Reading a nanobody interface on an HMA domain, one change at a time

The binder covers one helix and a neighbouring strand of the target, an HMA domain-containing protein from Microbacteriaceae. The helix, from Gly35 to Glu47, offers small residues such as Gly35 and Ala39, polar Thr42 and Ser46, and two acids, Glu43 and Glu47. The strand, from Gln52 to Asp57, offers valines and exposed backbone, and a loop through Leu48, Ala49 and Val51 joins the two.

Target sequence: MDQQQRPDLGLSPRSAPIPDGASTQEVLVTGMTCGHCVASVTEELSELAEVQQVAVDLRVGGASRVTITTSAPVGDDRIRSAIEEAGYAVAGSAGA

The binder is a nanobody whose CDR2 lay along both elements. Backbone hydrogen bonds from Gln56, Ile58 and Asp60 paired it with target Val54 and Val56. Framework residues Tyr37 and Trp47 packed near Gly35, while CDR1 and CDR3 met the helix around Ala39 and Glu43.

Starting binder sequence: EVQLVESGGGLVQAGGSLRLSCVASGITVEDAVMAWYRQPPGNERDWVATIHKTVQTIADSVKGRFTVSRDNAKNTLYLQMNSLEPEDTATYYCWDFRNDIWGQGTLVTVSS

A model of the two together, with the target as the first chain:
């Protein structure tokens, strides 16, 4: 549904529900088997200003599915770099 | 000294809701990477959700039912659990990543 709202740009912008602007990216990450791994990934992803929410389907012995919801598209290299900074690898690491 | 104290656990019927609290001292919840874990009876401790700054990372198995939040003025972390199922029965723990500190846990029992 197309909302006909004109955002009021007051001093403190509210968190408006603007789902149509959100982007969702999915990556497969190897080496994540526990919550410590998730904490490291969350810390690194939180440094990206566009990241709003993350969901993780942890897979012991395989690649975990990490779903990242962002306020605007984020380059695959930026997501991959954050995960690598946390100490893990993106499966299928061929260029975007 | 870092201390985490969980509370809010109890007996609840399936489909119900419960909010857990984790009061922290010795750290500032606003700046910390913190998480909720749970340990079902007879099983290993499983990760549930993590929060840092404005970013929540949620286990797929509880996505849409559980939400993490915090009250920085009370230095408290919350876990809101909705649509509870018997498989959510566990002792729930609060955890601080940097210091690797756990709370004592609070028991949640979900009955059918």
């Amino acid at each position: 549904m197309d909302q006909q709202q004109r955002p009021d740009l007051g001093l403190s912008p509210r968190s408006a529900p603007i789902p149509d602007g959100a982007s969702t990216q999915e990556v497969l990450v190897t080496g994540m088997t526990c919550g410590h791994c998730v904490a490291s990934v969350t810390e690194e992803l939180s440094e990206l200003a566009e990241v709003q929410q993350v969901a993780v389907d942890l897979r012991v012995g395989g690649a975990s599915r990490v779903t990242i919801t962002t306020s605007a598209p984020v380059g695959d290299d930026r997501i991959r770099s954050a995960i690598e900074e946390a100490g893990y690898a993106v499966a299928g690491s061929a260029g975007a | 000294e870092v201390q985490l104290v969980e509370s809010g656990g109890g007996l609840v019927q399936a489909g119900g809701s419960l909010r857990l609290s984790c009061v922290a001292s010795g750290i500032t919840v606003e700046d910390a990477v913190m998480a909720w874990y749970r340990q079902p009876p007879g099983n290993e401790r499983d990760w549930v959700a993590t929060i840092h700054k404005t970013v929540q990372t949620i286990a797929d198995s509880v996505k849409g039912r559980f939400t993490v939040s915090r009250d920085n003025a009370k230095n408290t972390l919350y876990l809101q659990m909705n649509s509870l199922e018997p498989e959510d029965t566990a002792t729930y723990y609060c955890w601080d990543f940097r210091n690797d500190i756990w709370g004592q846990g609070t028991l949640v029992t979900v009955s059918s």

Residues are numbered sequentially along each chain, not by an antibody scheme. The structures and the binding outcomes here are all model predictions, and experiments might show something different. Each step was compared with the baseline, the best design so far.

Step 1 combined two CDR2 changes, threonine 50 to proline and alanine 59 to valine. Thr50 had packed on target Ala39 and Thr42; Ala59 had only grazed Val56. Under this pair, the interface was predicted to become much weaker, and the baseline stayed. The model settled on no reliable placement for either new residue. Proline's rigidity may have disturbed the loop, but the two changes were not separated.

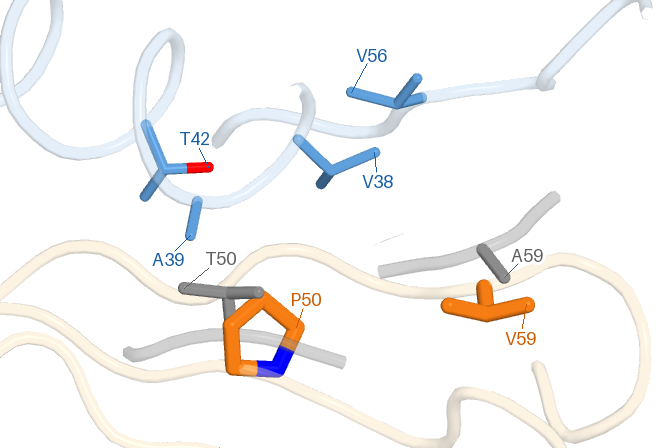
Threonine 50 to proline and alanine 59 to valine, old side chains gray and new ones orange, near target Val38, Ala39, Thr42 and Val56 in blue. The close-ups each come from a single predicted structure, whose polar contacts are dashed; the text follows the consensus of the predictions, so the two can differ.

Step 2 changed histidine 52 to leucine in CDR2. His52 had packed on target Glu43 and Ser46 and hydrogen-bonded to Ser46. Predicted binding deteriorated sharply versus the baseline, which was kept. Leu52 still packed on both residues, but the hydrogen bond was gone, and so was the neighbouring salt bridge from binder Lys53 to target Glu47. Leucine's side chain cannot hydrogen-bond, which probably contributed.

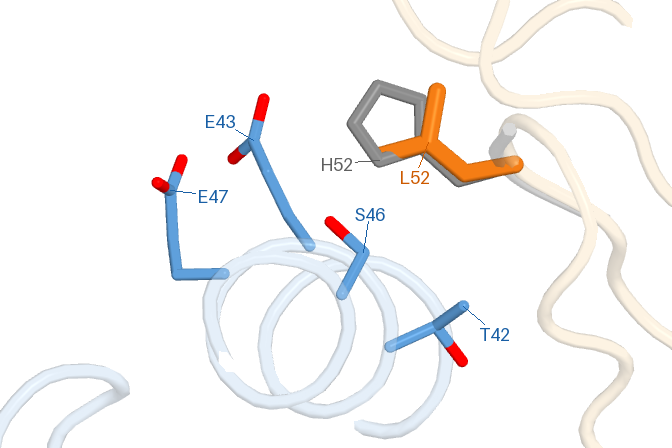
Histidine 52 to leucine, with target Thr42, Glu43, Ser46 and Glu47.

Step 3 made two CDR2 changes, threonine 50 to serine and threonine 57 to tryptophan. Thr50 had touched target Ala39 and Thr42. Thr57 had packed on Val38, Thr42, Val54 and Val56 and hydrogen-bonded to Thr42. Think of this pair as a large predicted downgrade to binding; the baseline stayed. No dependable pose emerged. Tryptophan is far bulkier than threonine and may not have fitted, though serine 50 came with it.

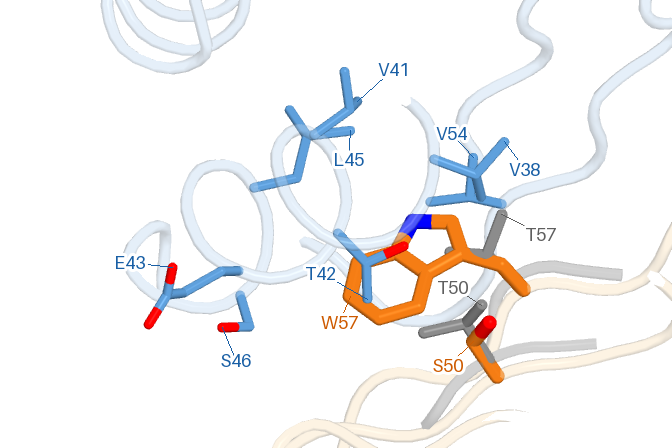
Threonine 57 to tryptophan and threonine 50 to serine, laid onto the earlier design's pose, with target Val38, Val41, Thr42, Glu43, Leu45, Ser46 and Val54.

Step 4 changed phenylalanine 97 to isoleucine in CDR3. Phe97 had packed on target His36, Ala39 and Ser40. Under this change, the interface was predicted to become much weaker, and the baseline was unchanged. Ile97 kept only Ala39. Elsewhere, binder Val33 lost its packing on Glu43 and Trp95 lost Ala39. The smaller side chain, without an aromatic ring, probably covered less of the helix.

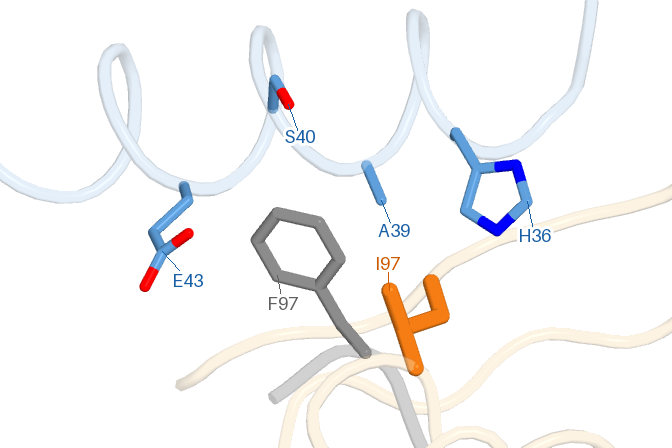
Phenylalanine 97 to isoleucine, with target His36, Ala39, Ser40 and Glu43.

Step 5 returned to CDR2 with threonine 57 to isoleucine alone. The baseline's Thr57 still packed on target Val38, Thr42, Val54 and Val56, with its hydrogen bond to Thr42. Predicted binding again fell far below the baseline, which stayed in place. The model gave no trustworthy pose. Isoleucine has no hydroxyl, so it could not replace the bond to Thr42, a likely part of the cost.

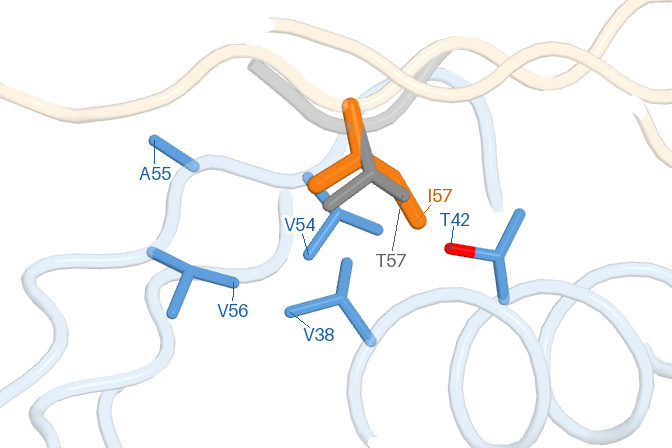
Threonine 57 to isoleucine, laid onto the earlier design's pose, with target Val38, Thr42, Val54, Ala55 and Val56.

Step 6 changed isoleucine 58 to glutamate, also in CDR2. Ile58 had joined the target strand through backbone hydrogen bonds with Val54 and Val56. Think of this change as a predicted downgrade to binding, so the baseline held. Both backbone bonds survived, so the contacts do not explain the result. Putting a negative charge where an oily side chain had been may have carried a cost.

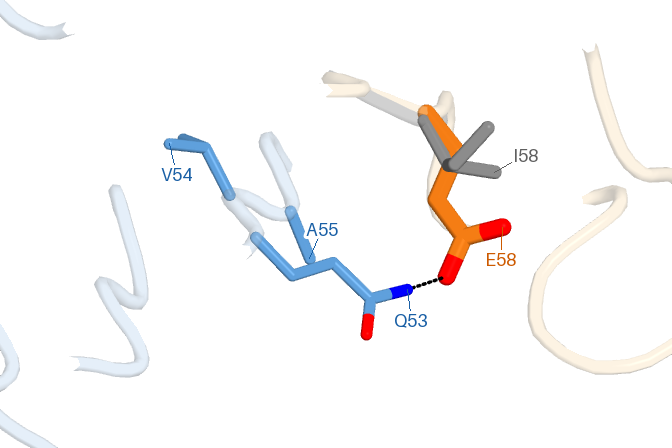
Isoleucine 58 to glutamate, with target Gln53, Val54 and Ala55.

Step 7 changed arginine 98 to tyrosine in CDR3. Arg98 had formed a salt bridge with target Glu43. Under this change, the interface was predicted to become neither stronger nor weaker, and the baseline was retained. Tyr98 packed on Glu43 and hydrogen-bonded to it. One polar interaction seems to have stood in for the other.

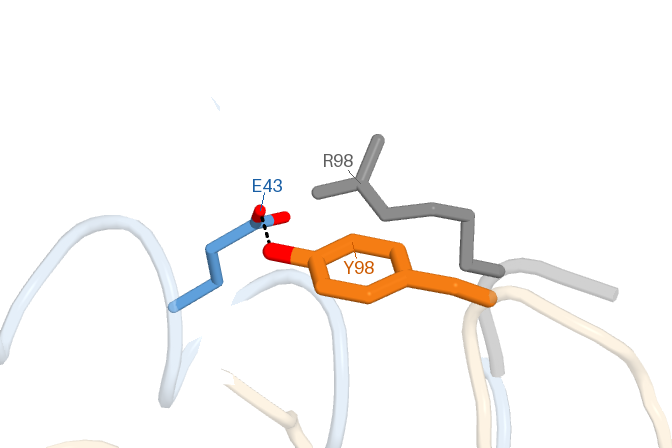
Arginine 98 to tyrosine, with target Glu43.

Step 8 changed valine 55 to histidine in CDR2. Val55 had packed on target Ser46 and Val51. Predicted binding deteriorated heavily versus the baseline, which stayed. His55 had no confidently modelled position. A larger, more polar ring was probably a poor substitute for a compact, oily side chain beside Val51.

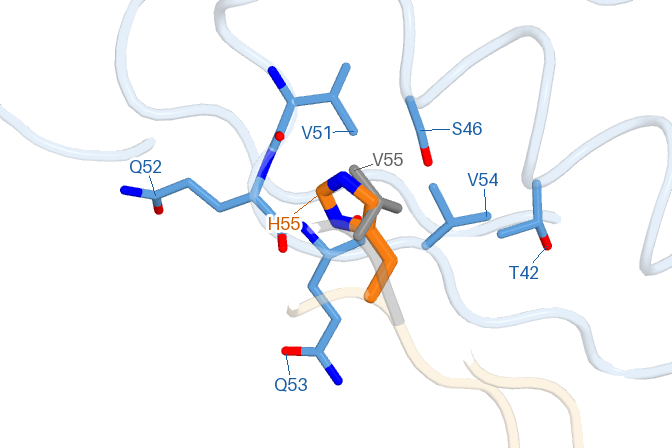
Valine 55 to histidine, with target Thr42, Ser46, Val51, Gln52, Gln53 and Val54.

Step 9 paired valine 33 to leucine in CDR1 with threonine 54 to histidine in CDR2. Val33 had packed on target Ala39 and Glu43, while Thr54 had made only slight contact with Gln52. Think of this pair as a predicted upgrade to binding; both changes were carried forward in a new baseline. Leu33 kept the same two contacts. His54 packed on Ser46, and its side chain hydrogen-bonded to the backbone of Leu48 and Val51. Binder Val55 also gained Thr42, while His52 lost Ser46. The new polar contacts at 54 plausibly helped, but the pair was not split.

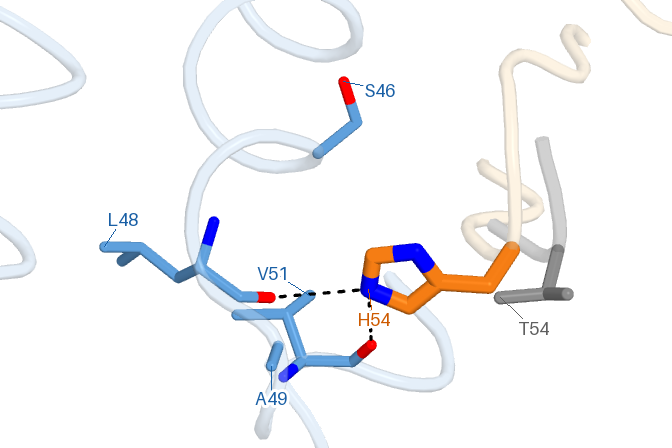
Threonine 54 to histidine, with target Ser46, Leu48, Ala49 and Val51.

Step 10 changed histidine 54 to phenylalanine, replacing the residue that now touched Ser46 and the backbone of Leu48 and Val51. Under this change, the interface was predicted to become weaker, so His54 stayed in the baseline. Phe54 did little more than brush target Gln52, and binder Val55 lost its packing on Thr42. Phenylalanine is aromatic too, but its side chain cannot make those hydrogen bonds, the likely reason.

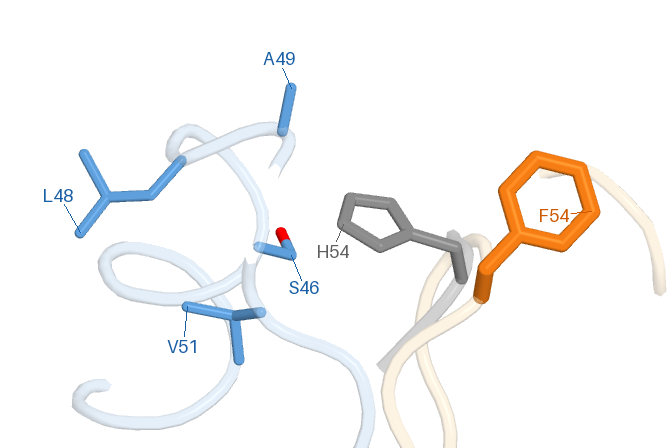
Histidine 54 to phenylalanine, with target Ser46, Leu48, Ala49 and Val51.

Step 11 changed histidine 52 to tyrosine. In this baseline His52 packed on target Glu43 alone. Predicted binding held steady versus the baseline, which kept its histidine. Tyr52 packed on both Glu43 and Ser46, yet the added contact brought no predicted gain. Another polar aromatic side chain appears to be tolerated here.

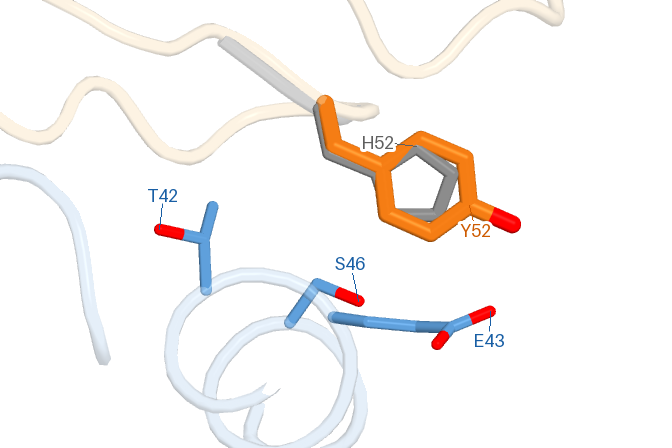
Histidine 52 to tyrosine, with target Thr42, Glu43 and Ser46.

Step 12 combined histidine 54 to serine with threonine 57 to aspartate. His54 held Ser46 and the loop backbone; Thr57 packed on target Val38, Thr42 and Val54 and hydrogen-bonded to Thr42. Think of this pair as a large predicted downgrade to binding, with the baseline unchanged. Neither residue had a reliable pose. A negative charge among the valines is a plausible problem, but serine 54 may share the blame.

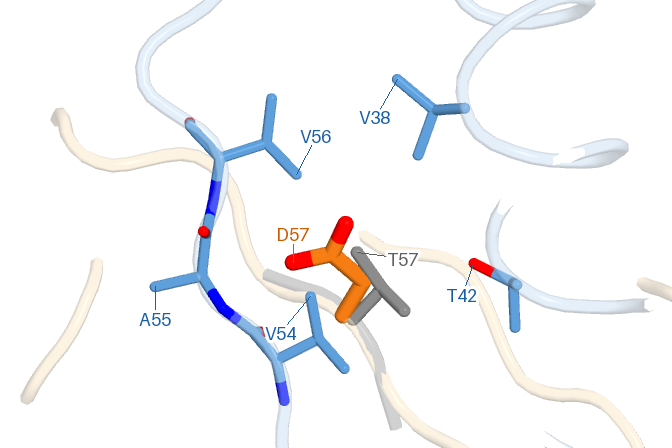
Threonine 57 to aspartate, laid onto the earlier design's pose, with target Val38, Thr42, Val54, Ala55 and Val56.

Step 13 combined valine 55 to serine with threonine 57 to tryptophan. Val55 packed on target Thr42, Ser46 and Val51, and Thr57 made the contacts just described. Under this pair, the interface was predicted to become much weaker, and the baseline stayed. The model could not place either residue with confidence. Serine is smaller and more polar than valine, and tryptophan much larger than threonine; either mismatch could matter.

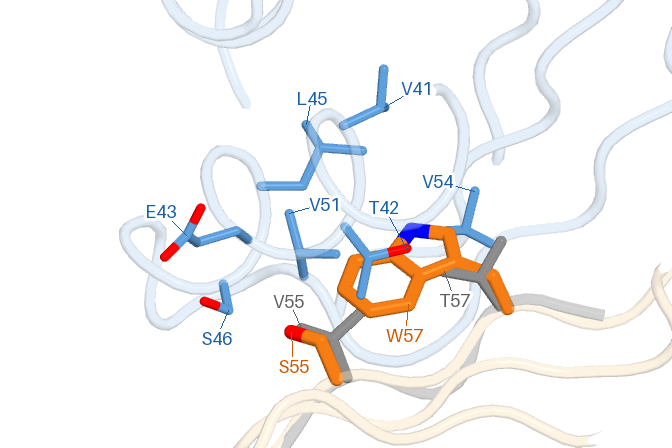
Threonine 57 to tryptophan and valine 55 to serine, laid onto the earlier design's pose, with target Val41, Thr42, Glu43, Leu45, Ser46, Val51 and Val54.

Step 14 combined lysine 53 to phenylalanine with threonine 57 to glycine. Lys53 packed on target Ser46 and formed a salt bridge with Glu47; Thr57 held Val38, Thr42 and Val54. Predicted binding dropped far below the baseline, which was kept. Phe53 found no steady partner on the target, and Gly57 had only a faint contact with Val54. The pair removed both a positive charge and a side chain, and their costs cannot be divided.

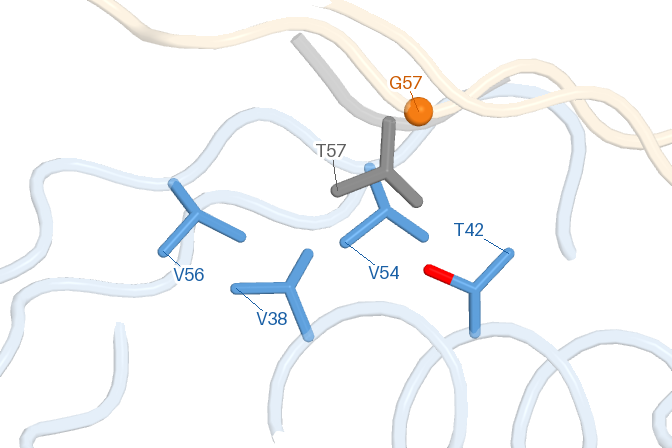
Threonine 57 to glycine, with target Val38, Thr42, Val54 and Val56.

Step 15 changed leucine 33 in CDR1 and tryptophan 95 in CDR3, both to tyrosine. Leu33 packed on target Ala39 and Glu43, and Trp95 on His36 and Ala39. Think of this pair as a large predicted downgrade to binding; the baseline remained. No convincing pose was found for either tyrosine. Both swaps brought a polar hydroxyl to a spot held by a largely oily side chain, a possible cause that the pairing leaves unresolved.

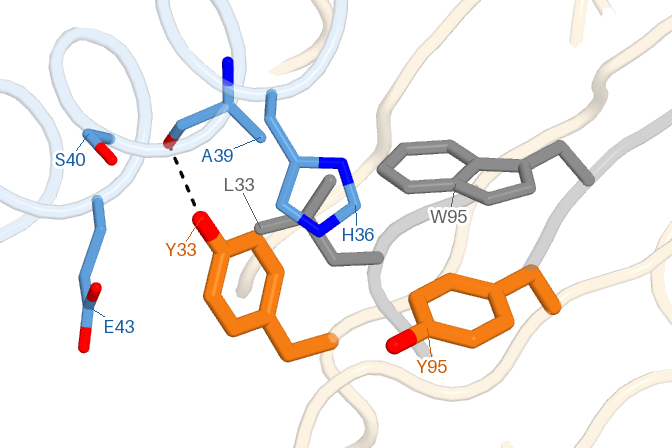
Leucine 33 and tryptophan 95, both to tyrosine, with target His36, Ala39, Ser40 and Glu43.

Step 16 changed phenylalanine 97 to lysine in CDR3. Phe97 now packed on target His36 and Ala39. Under this change, the interface was predicted to become stronger, and Lys97 joined Leu33 and His54 in the new baseline. Lys97 kept Ala39, gave up His36 and formed a salt bridge with Glu43, while binder His54 gained packing on Ala49. The attraction between opposite charges is the likely benefit.

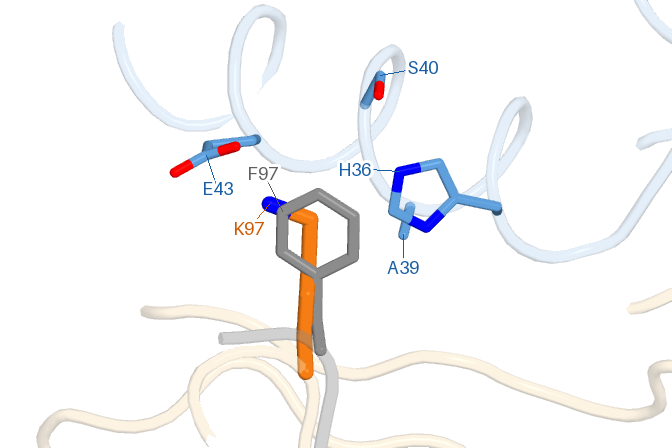
Phenylalanine 97 to lysine, with target His36, Ala39, Ser40 and Glu43.

Step 17 combined valine 55 to isoleucine with threonine 57 to alanine. Val55 packed on target Thr42, Ser46 and Val51; Thr57 packed on Val38, Thr42 and Val54 and hydrogen-bonded to Thr42. Predicted binding deteriorated versus the baseline, which was kept. Ile55 added Leu45 to its contacts, and binder Tyr37 gained a hydrogen bond to His36. Ala57, however, kept only Val54. Losing the threonine hydroxyl probably outweighed the gains, though the two changes were not tested apart.

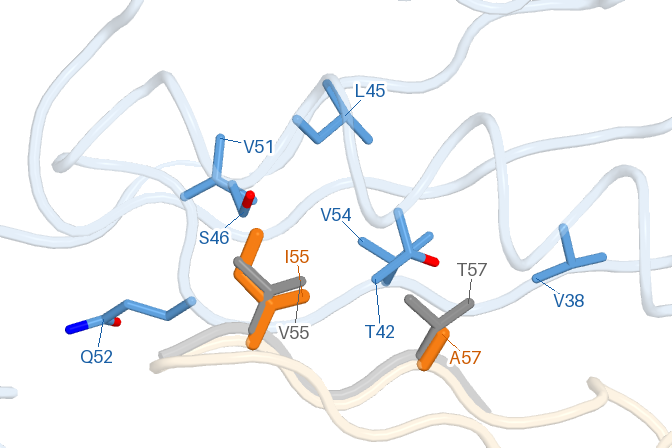
Valine 55 to isoleucine and threonine 57 to alanine, with target Val38, Thr42, Leu45, Ser46, Val51, Gln52 and Val54.

The best design overall was therefore the baseline from step 16, which carries leucine 33, histidine 54 and lysine 97. It was predicted to bind far better than the starting design, with a confidently modelled interface.

Final binder sequence: EVQLVESGGGLVQAGGSLRLSCVASGITVEDALMAWYRQPPGNERDWVATIHKHVQTIADSVKGRFTVSRDNAKNTLYLQMNSLEPEDTATYYCWDKRNDIWGQGTLVTVSS

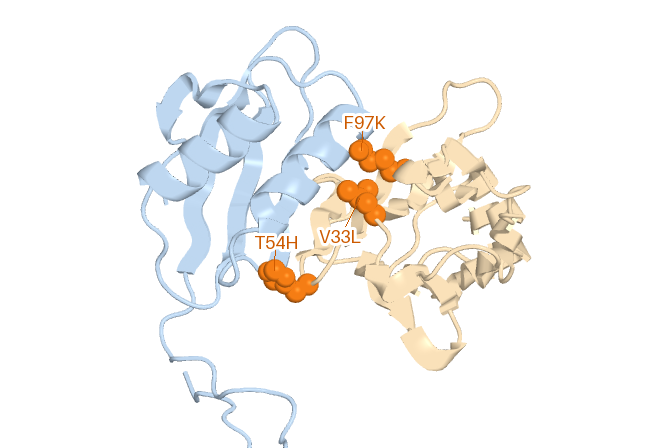
The whole final complex, target pale blue and binder pale orange, with the side chains that differ from the start (Leu33, His54 and Lys97) as orange spheres.

For this target, the predictions favor a CDR2 that pairs with the strand through its backbone while its side chains reach the helix and loop. Threonine is the safest choice at 57: isoleucine alone was predicted to be much worse, and tryptophan, aspartate, glycine and alanine all fell short in pairs. Position 55 favors a compact, oily valine over histidine; serine and isoleucine were tried only alongside changes at 57. Position 58 favors isoleucine over glutamate.

At 54, histidine was favored over phenylalanine, apparently because it can hydrogen-bond to the loop backbone; its advantage over threonine was seen only together with leucine 33. Position 52 suits a polar aromatic, histidine or tyrosine, rather than leucine. The acidic helix rewards well-placed polar or positive groups: lysine at 97 was favored over phenylalanine, with isoleucine worse still, and arginine and tyrosine were about equal at 98. Lysine 53, facing Glu47, is worth keeping, though its replacement was tested only with a change at 57.

Advice is less certain for threonine 50, leucine 33 and tryptophan 95, whose unfavorable replacements all came in pairs. Keeping them is the cautious choice. Above all, the predictions advise against trading the threonine 57 contacts for bulk, charge or empty space.